Redesigning an antibody against Flavobacterium DNA topoisomerase IV

The target, Flavobacterium DNA topoisomerase IV (possibly a single domain): MKNISSFILMLLFISCAKSQSIDCKKVHIGNFELNSKVSGKTKIVRTEKYQFETNEFMNVKSRYDIVWIDDCHYELRNRKLLSGTDKYNGEPTDIFKIEIVKIEGSKIFVKTSANFAKEVYDGEIDIVK

The starting antibody Fv, numbered sequentially along each chain: VH: EVQLQQSGAELVRPGSSVKISCKGSGYDFTSNLMNWVKQRPGQGLEWIGQIVPSSGITNYNGKFKGKATLTADKSSSTAYMQLSSLTSEDSAVYFCASLFDGLFAYELFWGQGTSVTVSS VL: DIVLTQSPASLTVSLGQRATISCRASESVYDQGIDYLHWYQQKPGQPPKLLIYRASRLDSGIPARFSGSGSRTDFTLTINPVEADDVATYYCQQNFFRRWTFGGGTKLEIK

This is the structural model for those sequences.
């Protein structure tokens, strides 16, 4: 005698995908700054396809591909060193994942993670002219 | 394998200067911050200062301004510390320490130490 | 500069027991999800050895009987159980704003 169990209801929609009402598109392109307690200020120029970074304290310029997963989630991929020396530039498959959680005035509050690490960090990015 | 190899022990006279070296290998010398730390016999650890090898920017503990001068040579992956106007208070072991403190990585390497003895 | 105050200055424990070392910072060393407080072990004639970074992260190759806790100004290093190889001096250290300071150290001895 065969007993047939149904597990059809295991496919749950966890939640309605109602994102926070944040106008994240206003920061898809522009100029920004990160301030690190250890490595100083990184100037950011974000374009449609790229994020360019300059850190004069460390004397490094680099570029990432930027990919928007949705309005408030982006990934930085394929880091390329433009100037300076950096023998340990990470791996070609490294992806940084950034979630915009709040924009207040000239500050963007984010959560940052990576596909090669378990940690999630809170961060602040300054919008500049 | 990462190594920070420091120059050998120094026996020097009071009032003279000494320059000790710290050669890095097995990592990207210019991506890290090079620190120097003093330890007198039987005493704790005291930070002297830091140099950014890629830019040459330095930051000193105020107690060591005028005493220590930090430099770096990117082409040889070597950091230097010069100690001037030596007194018996400068007799200590000096360590170099190379730090990468990135968002997703924390890497710290220590040199073996260089003993400096200022003879009376 | 941020002053780090360690206590106790020396500590004697039996093998297999717990050792607890405190480090208090004169100002917060916390920023954006990171506590810039680290713990080192030093044996005579050797450079310091990193045990714990960012308050609670175990460095590669360090036994799990070492652990760190705390945040902002109050931090604790715990060694449990204490083994003979743990006889050493322990230091906390901070690198907030690129300036380092060290605690005064704690000598650990075994009865």
């Amino acid at each position: 005698m065969k007993n047939i169990s149904s597990f059809i209801l295991m496919l749950l929609f966890i939640s309605c995908a109602k994102s926070q009402s944040i106008d994240c598109k206003k920061v898809h392109i522009g100029n920004f700054e990160l301030n690190s307690k250890v490595s100083g200020k990184t100037k950011i120029v974000r374009t449609e396809k790229y994020q360019f970074e300059t850190n004069e304290f460390m004397n490094v310029k680099s570029r990432y591909d930027i990919v928007w997963i949705d309005d408030c989630h982006y990934e930085l991929r394929n880091r390329k060193l433009l100037s300076g020396t950096d023998k340990y530039n990470g791996e070609p498959t490294d992806i940084f994942k950034i979630e915009i959680v709040k924009i207040e005035g000239s500050k963007i509050f984010v959560k940052t993670s990576a596909n090669f690490a378990k940690e999630v960090y809170d961060g602040e990015i300054d919008i500049v002219k | 394998e990462v190594q920070l190899q420091q120059s050998g022990a120094e026996l020097v006279r009071p009032g003279s200067s000494v320059k000790i070296s710290c050669k890095g290998s097995g990592y990207d010398f210019t991506s890290n911050l090079m620190n120097w730390v003093k330890q007198r016999p039987g005493q704790g650890l005291e930070w002297i200062g830091q140099i950014v090898p890629s830019s040459g920017i330095t930051n000193y503990n105020g107690k060591f301004k005028g005493k220590a001068t930090l430099t770096a040579d990117k082409s040889s992956s070597t950091a230097y510390m010069q100690l001037s106007s030596l007194t018996s208070e400068d007799s200590a072991v000096y360590f170099c320490a190379s730090l990468f403190d990135g968002l997703f990585a924390y890497e710290l390497f220590w040199g073996q130490g260089t003993s400096v003895t200022v003879s009376s | 500069d941020i002053v780090l105050t360690q206590s106790p200055a020396s500590l004697t424990v039996s093998l297999g027991q717990r050792a607890t070392i405190s480090c208090r910072a004169s100002e917060s060393v916390y920023d954006q999800g990171i506590d810039y407080l680290h713990w080192y072990q030093q044996k005579p004639g050797q450079p310091p050895k990193l045990l714990i970074y960012r308050a609670s992260r175990l460095d590669s190759g360090i036994p799990a009987r070492f652990s760190g806790s705390g945040s902002r100004t109050d931090f604790t290093l715990t060694i449990n159980p204490v083994e003979a190889d743990d006889v050493a001096t322990y230091y906390c250290q901070q690198n907030f704003f690129r300036r380092w300071t060290f605690g005064g150290g704690t000598k650990l001895e075994i009865k």

All structures and binding effects described here were computed, and none were measured.

Round 1. Heavy-chain aspartate 101 was changed to glutamine, and light-chain aspartate 31 to tyrosine. The former, in CDR-H3, had rested against target Val38, while the latter, in CDR-L1, had formed a salt bridge with target Lys37. The variant was predicted to bind far more weakly than the starting design, which remained the working design. It could not be placed reliably on the target, so its contacts were unknown. Losing the negative charge beside Lys37 may have contributed.

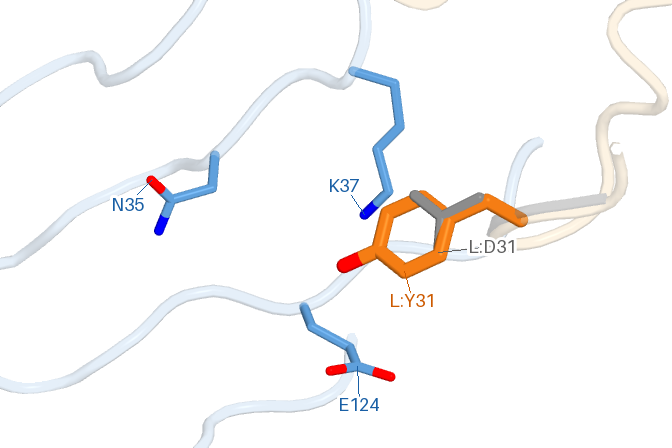
Light-chain aspartate 31 to tyrosine, overlaid on the earlier pose near target Asn35, Lys37 and Glu124, with the old side chain gray, the new one orange and the target blue. Only one of the repeated predictions is pictured each time, with dashes for its possible hydrogen bonds; only those that persist from model to model count as bonds in the text.

Round 2. Heavy-chain asparagine 32, a CDR-H1 residue with no steady contact, became tyrosine. Light-chain tyrosine 36, lying against target Lys37 and Val38 in CDR-L1, became histidine. In the prediction, this binder held the target better and became the working design. Tyr32 reached target Lys87, plausibly because a flat ring suits lysine's long hydrocarbon stem. His36 kept only Val38, while light-chain Asp31, Gln32 and Gly33 gained hydrogen bonds to the target backbone, though two such bonds disappeared elsewhere. Either mutation could have driven the gain.

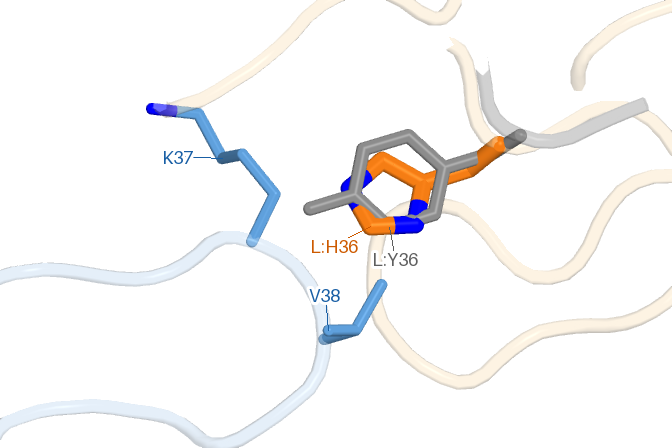
Light-chain tyrosine 36 to histidine, with target Lys37 and Val38.

Round 3. Heavy-chain aspartate 28 went to glutamine, and heavy-chain phenylalanine 104 to leucine. Asp28, in CDR-H1, had only grazed target residues 85 to 87, whereas Phe104, in CDR-H3, had nestled among target Phe96, Thr112, Ser113, Ala114, Phe116, Ala117, Glu119 and Tyr121. The pair was expected to loosen binding and was dropped. Gln28 gained a hydrogen bond to the target Asp86 backbone, but Leu104 reached only the aromatic residues, suggesting that it underfilled the site.

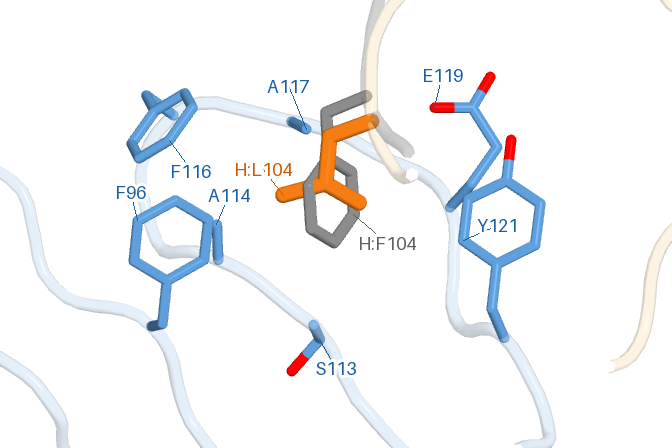
Heavy-chain phenylalanine 104 to leucine, with target Phe96, Ala114, Phe116 and Tyr121 among its neighbors.

Round 4. The light chain took glutamine 32 to valine and asparagine 95 to leucine. Gln32, in CDR-L1, had touched target Gly123 and hydrogen-bonded to the backbones of Asn35 and Glu124. Asn95, in CDR-L3, had just brushed target Val38. The computed outcome was a large loss, and neither mutation was kept. Leu95 settled against Val38, but Val32 retained only Gly123. Valine's side chain cannot form hydrogen bonds, which probably cost more than the added packing repaid.

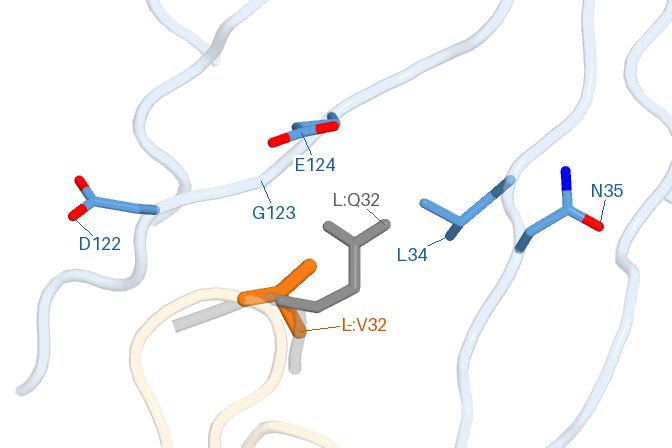
Light-chain glutamine 32 to valine, with target Asn35, Gly123 and Glu124.

Round 5. Next came heavy-chain tyrosine 32 to arginine and light-chain aspartate 31 to phenylalanine. Tyr32 had leaned on target Lys87, and Asp31 had touched target Lys37 and hydrogen-bonded to its backbone. Predicted binding was much weaker, so the working design stood. Phe31 still met Lys37 but without the hydrogen bond. Arg32 left Lys87, perhaps repelled by its like charge, and heavy-chain Ser31 and Glu107 also lost contacts there.

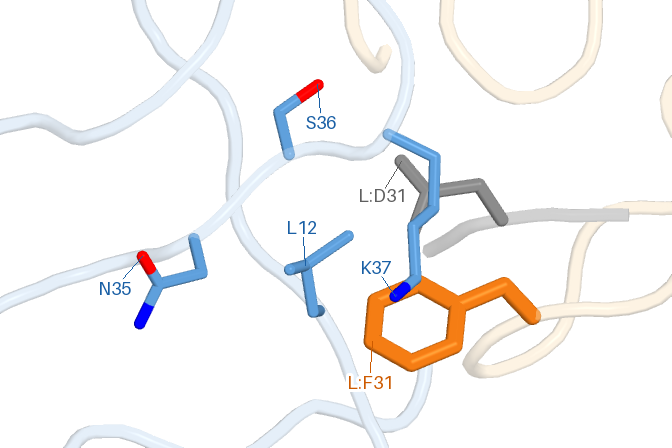
Light-chain aspartate 31 to phenylalanine, with target Asn35, Ser36 and Lys37.

Round 6. Light-chain aspartate 31 was changed to alanine, and light-chain phenylalanine 97 to tyrosine. Both had touched target Lys37 and bonded to its backbone, Phe97 from CDR-L3. The modelled binder held on far less well and was set aside. Tyr97 preserved the old contacts, whereas Ala31 hardly reached Lys37. That made the missing carboxylate the likelier cause, although the heavy chain also lost contacts with target Asp86 and Lys87.

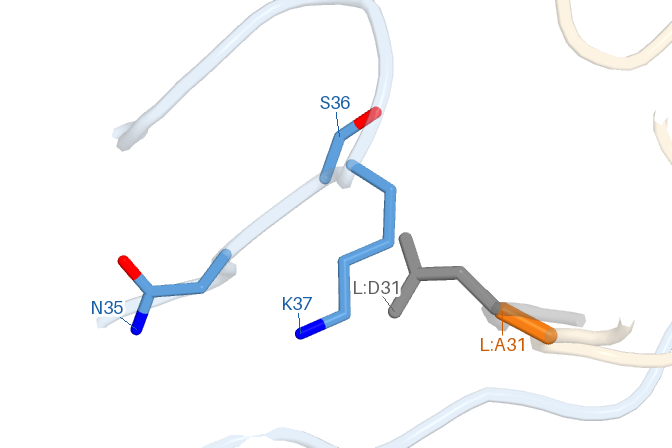
Light-chain aspartate 31 to alanine, with target Asn35, Ser36 and Lys37.

Round 7. Two CDR-L1 mutations followed: light-chain glutamine 32 to histidine and histidine 36 to serine. Gln32 had linked the backbones of target Asn35 and Glu124, and His36 had covered target Val38. This variant was expected to bind less tightly and was not retained. His32 kept the Glu124 bond but missed Asn35, and Ser36 scarcely touched Val38. A stiffer ring at one position and a shorter side chain at the other may each have spoiled the fit.

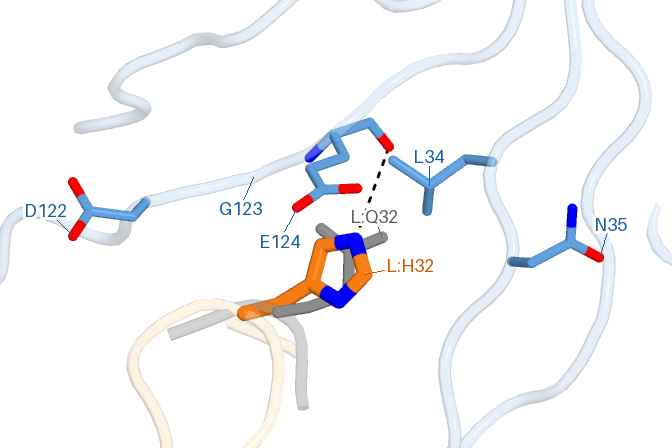
Light-chain glutamine 32 to histidine, with target Asn35, Gly123 and Glu124.

Round 8. The heavy chain took leucine 33 to proline and leucine 103 to isoleucine. Leu33, in CDR-H1, had contacted target Phe57 and Met58, and Leu103, in CDR-H3, had contacted target Thr112 and Tyr121. Predicted engagement was essentially unchanged, and the working design stayed. Pro33 kept only Met58, while Ile103 kept both partners. These hydrophobic contacts seemed to tolerate reshaping, though backbone hydrogen bonds regained elsewhere may have offset a loss.

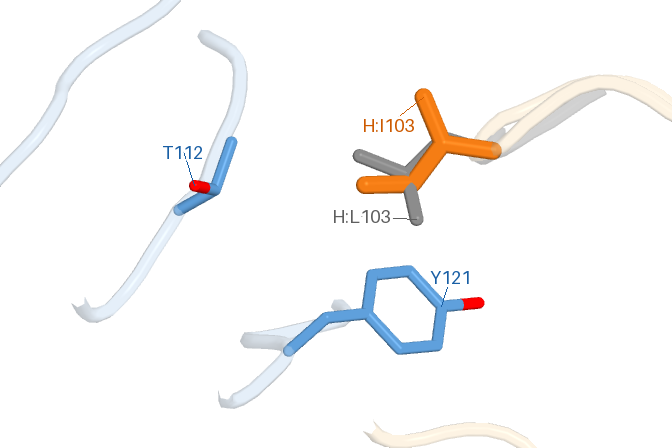
Heavy-chain leucine 103 to isoleucine, with target Thr112 and Tyr121.

Round 9. Heavy-chain serine 54 became glycine, and light-chain glutamine 32 became arginine. Ser54, in CDR-H2, had hydrogen-bonded to the backbone of target Met58, and Gln32 to those of Asn35 and Glu124. The variant was predicted to bind far more weakly and was discarded. Gly54 bonded through its backbone to target Asn59 instead. Arg32 kept Asn35 but lost Glu124 and brought a positive charge close to target Lys37. Repulsion may explain why neighboring light-chain Asp31 and Gly33 also lost hydrogen bonds.

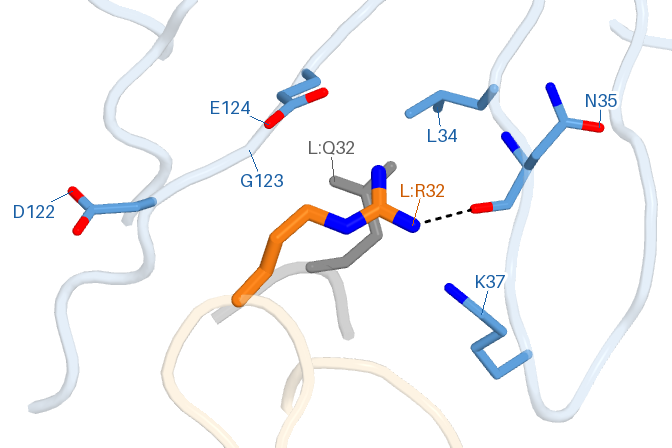
Light-chain glutamine 32 to arginine, with target Asn35, Lys37, Asp122 and Glu124.

Round 10. The light chain received glycine 33 to methionine and phenylalanine 96 to tyrosine. Gly33, in CDR-L1, had made a backbone-to-backbone hydrogen bond with target Asp122, and Phe96, in CDR-L3, had flanked target Lys37. This binder gripped much less well in the prediction, and both mutations were dropped. Tyr96 still flanked Lys37. Met33 touched target Tyr121 and Asp122, but the hydrogen bonds from light-chain positions 31 to 33 vanished. The loop probably relied on glycine's small size or flexibility.

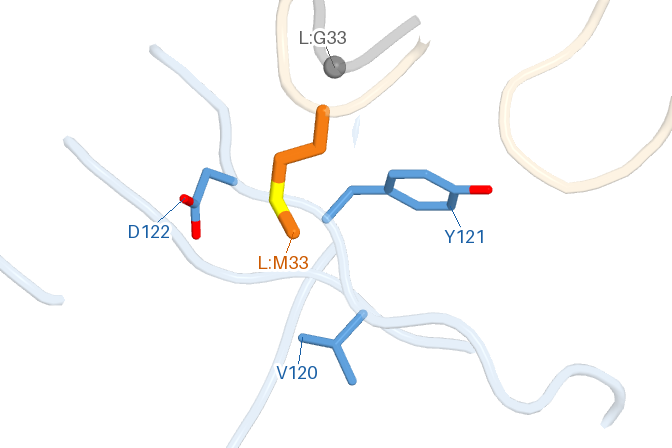
Light-chain glycine 33 to methionine, with target Val120, Tyr121 and Asp122.

Round 11. Heavy-chain aspartate 28 went to threonine, and light-chain phenylalanine 97 to asparagine. Asp28 had skimmed target Thr85, Asp86 and Lys87, while Phe97 had lain against target Lys37 and bonded to its backbone. The variant was expected to bind more tightly and became the working design. Thr28 remained peripheral, Asn97 kept just the backbone bond, and heavy-chain Ser54 and light-chain Arg98 regained backbone bonds. Removing a negative charge near Asp86 might have helped, but the contacts did not clearly explain the gain.

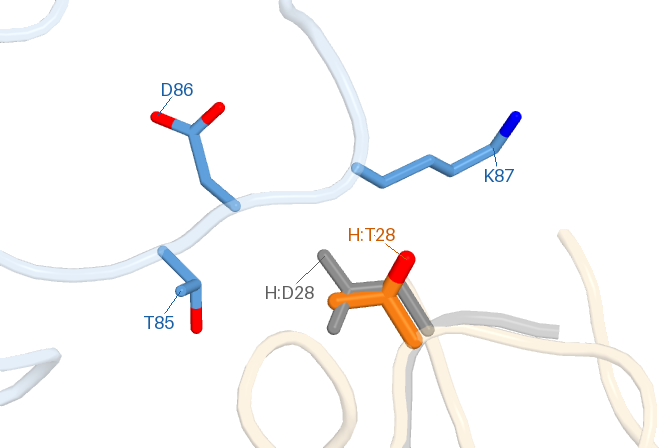
Heavy-chain aspartate 28 to threonine, with target Thr85, Asp86 and Lys87.

Round 12. In CDR-L3, light-chain phenylalanine 96 became isoleucine and arginine 98 became phenylalanine. Phe96 had touched target Lys37, and Arg98 had bonded to the Lys37 backbone while contacting target Val38 and Phe57. The computed result was an improvement, and both mutations were carried forward. Ile96 stayed against Lys37. Phe98 gave up the backbone bond but spread across target Lys37, Val38, Ser39, Gly40 and Phe57. A neutral ring plausibly suited this surface better than a positive charge, though Ile96 may have shared the credit.

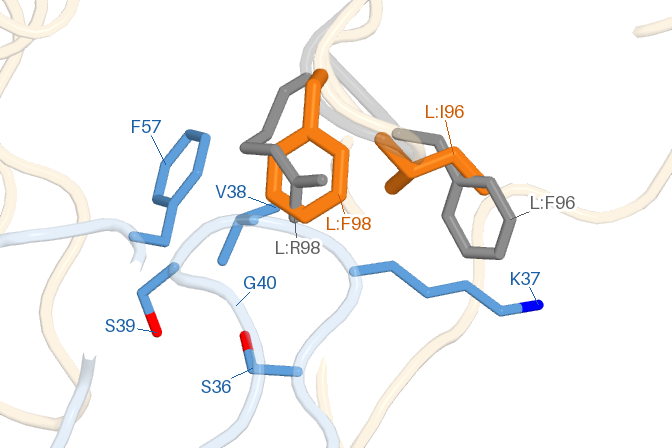
Light-chain arginine 98 to phenylalanine and phenylalanine 96 to isoleucine, with target Ser36 through Gly40 and Phe57.

Round 13. Heavy-chain tyrosine 32, which lay against target Lys87, was changed to phenylalanine. Light-chain aspartate 31, bonded to the target Lys37 backbone, was changed to glutamate. Predicted binding was weaker, and the working design held. Phe32 kept Lys87, and Glu31 kept the hydrogen bond while also touching target Ser36. The contacts offered little explanation, although the missing hydroxyl or the longer acid could have mattered.

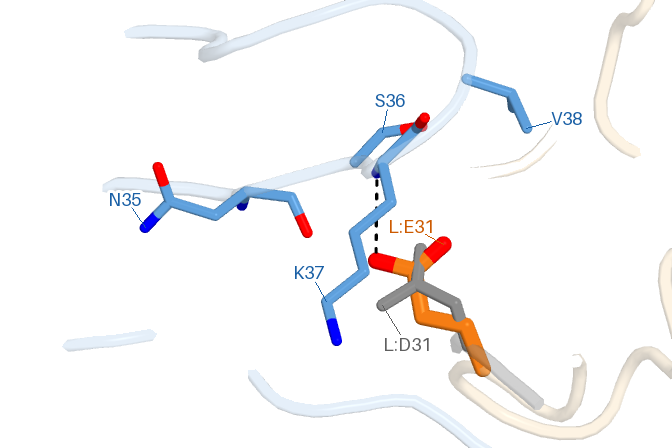
Light-chain aspartate 31 to glutamate, with target Asn35 through Val38.

Round 14. The light chain took aspartate 31 to glycine and asparagine 97 to glutamine. Both original residues had hydrogen-bonded to the target Lys37 backbone. The modelled binder stuck far less well and was dropped. Gln97 kept its bond, which needed only main-chain atoms, while Gly31 almost lost touch with Lys37. As with alanine, removing the aspartate side chain was the likelier problem.

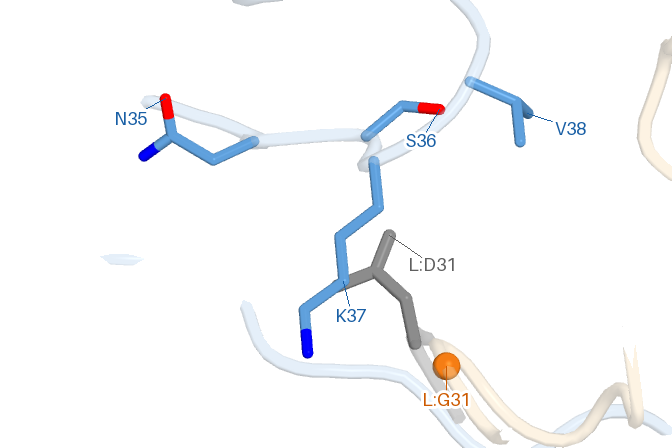
Light-chain aspartate 31 to glycine, with target Asn35 through Val38.

Round 15. Light-chain isoleucine 96 went to aspartate, as did light-chain phenylalanine 98. Ile96 had touched target Lys37, and Phe98 had covered target Lys37 through Gly40 and Phe57. Much weaker binding was expected, and neither mutation stayed. Asp96 formed a salt bridge with Lys37, and Asp98 bonded to its backbone, but Asp98 no longer reached Ser39, Gly40 or Phe57. The new polar contacts apparently could not repay the lost nonpolar coverage and the cost of drawing two charges out of water.

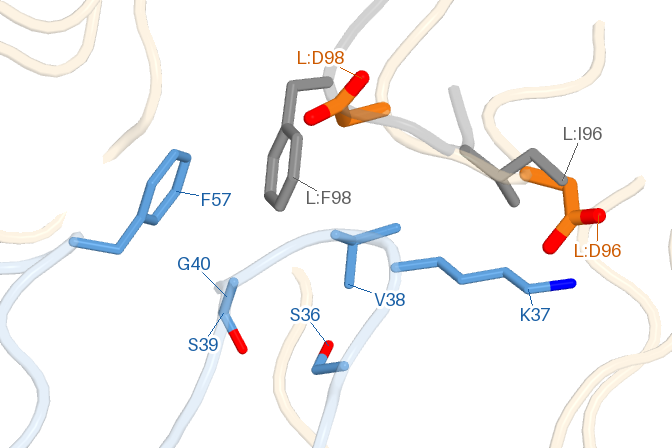
Light-chain phenylalanine 98 to aspartate and isoleucine 96 to aspartate, with target Ser36 through Gly40 and Phe57.

Round 16. Heavy-chain serine 55 became aspartate, and light-chain isoleucine 34 became leucine. Ser55, in CDR-H2, had hydrogen-bonded to the target Phe57 backbone, and Ile34, in CDR-L1, had rested on target Tyr121. The predicted effect was a loss, so the working design remained. Leu34 kept Tyr121, but Asp55 made only glancing contact, and heavy-chain Ser54 and Ile57 lost their hold too. Aspartate, lacking serine's hydrogen-donating hydroxyl, may have unsettled the loop.

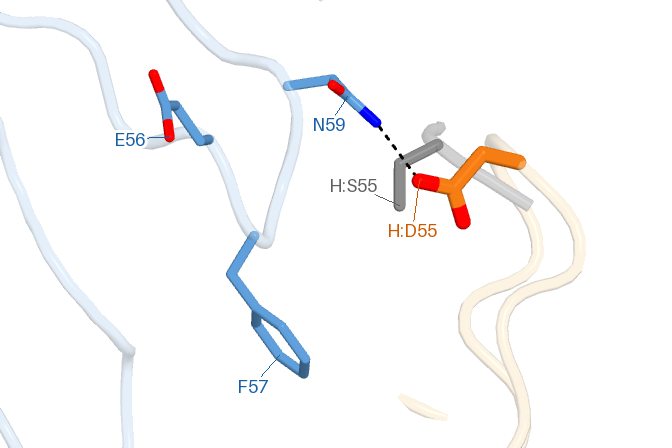
Heavy-chain serine 55 to aspartate, with target Glu56, Phe57 and Asn59.

The best design emerged from round 12 and was predicted to bind far better than the start, with a confidently modelled interface. It carried heavy-chain Thr28 and Tyr32 and light-chain His36, Ile96, Asn97 and Phe98.

Its sequence: VH: EVQLQQSGAELVRPGSSVKISCKGSGYTFTSYLMNWVKQRPGQGLEWIGQIVPSSGITNYNGKFKGKATLTADKSSSTAYMQLSSLTSEDSAVYFCASLFDGLFAYELFWGQGTSVTVSS VL: DIVLTQSPASLTVSLGQRATISCRASESVYDQGIDHLHWYQQKPGQPPKLLIYRASRLDSGIPARFSGSGSRTDFTLTINPVEADDVATYYCQQNINFRWTFGGGTKLEIK

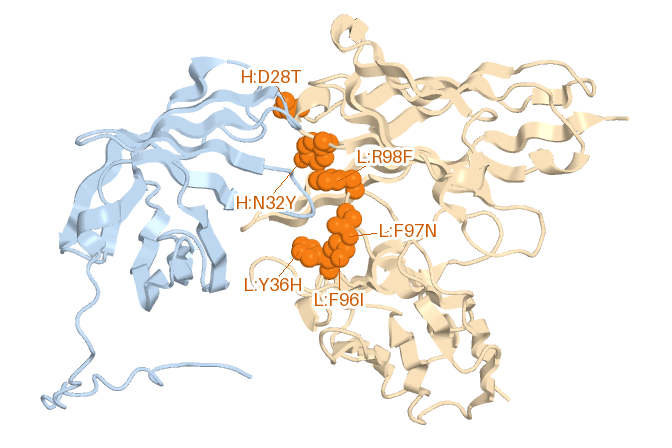
The final complex, with the target pale blue, the binder pale orange and the changed side chains as orange spheres.

Mutations always came in pairs, so individual preferences remained inferences. The predictions favored aromatic rings at three places: heavy-chain Phe104 among target Phe96, Phe116 and Tyr121, light-chain Phe98 across target Lys37 to Gly40 and Phe57, and heavy-chain Tyr32 against target Lys87. Smaller hydrophobic side chains sufficed at heavy-chain 33 and 103 and light-chain 96, and light-chain His36 covered target Val38.

They also favored precise hydrogen bonds to the target's backbone. Light-chain Asp31, Gln32 and Gly33 held target Lys37, Asn35, Glu124 and Asp122, and every variant that altered one of them was predicted to bind worse. Heavy-chain Ser54 and Ser55 played a similar role along target Phe57 to Asn59, while light-chain 97 needed no ring to keep its backbone bond.

The modelled results argued against arginine near target Lys37 or Lys87, bulk at light-chain 33, a smaller side chain at heavy-chain 104, and aspartates in place of the nonpolar pair at light-chain 96 and 98, even when one gained a salt bridge.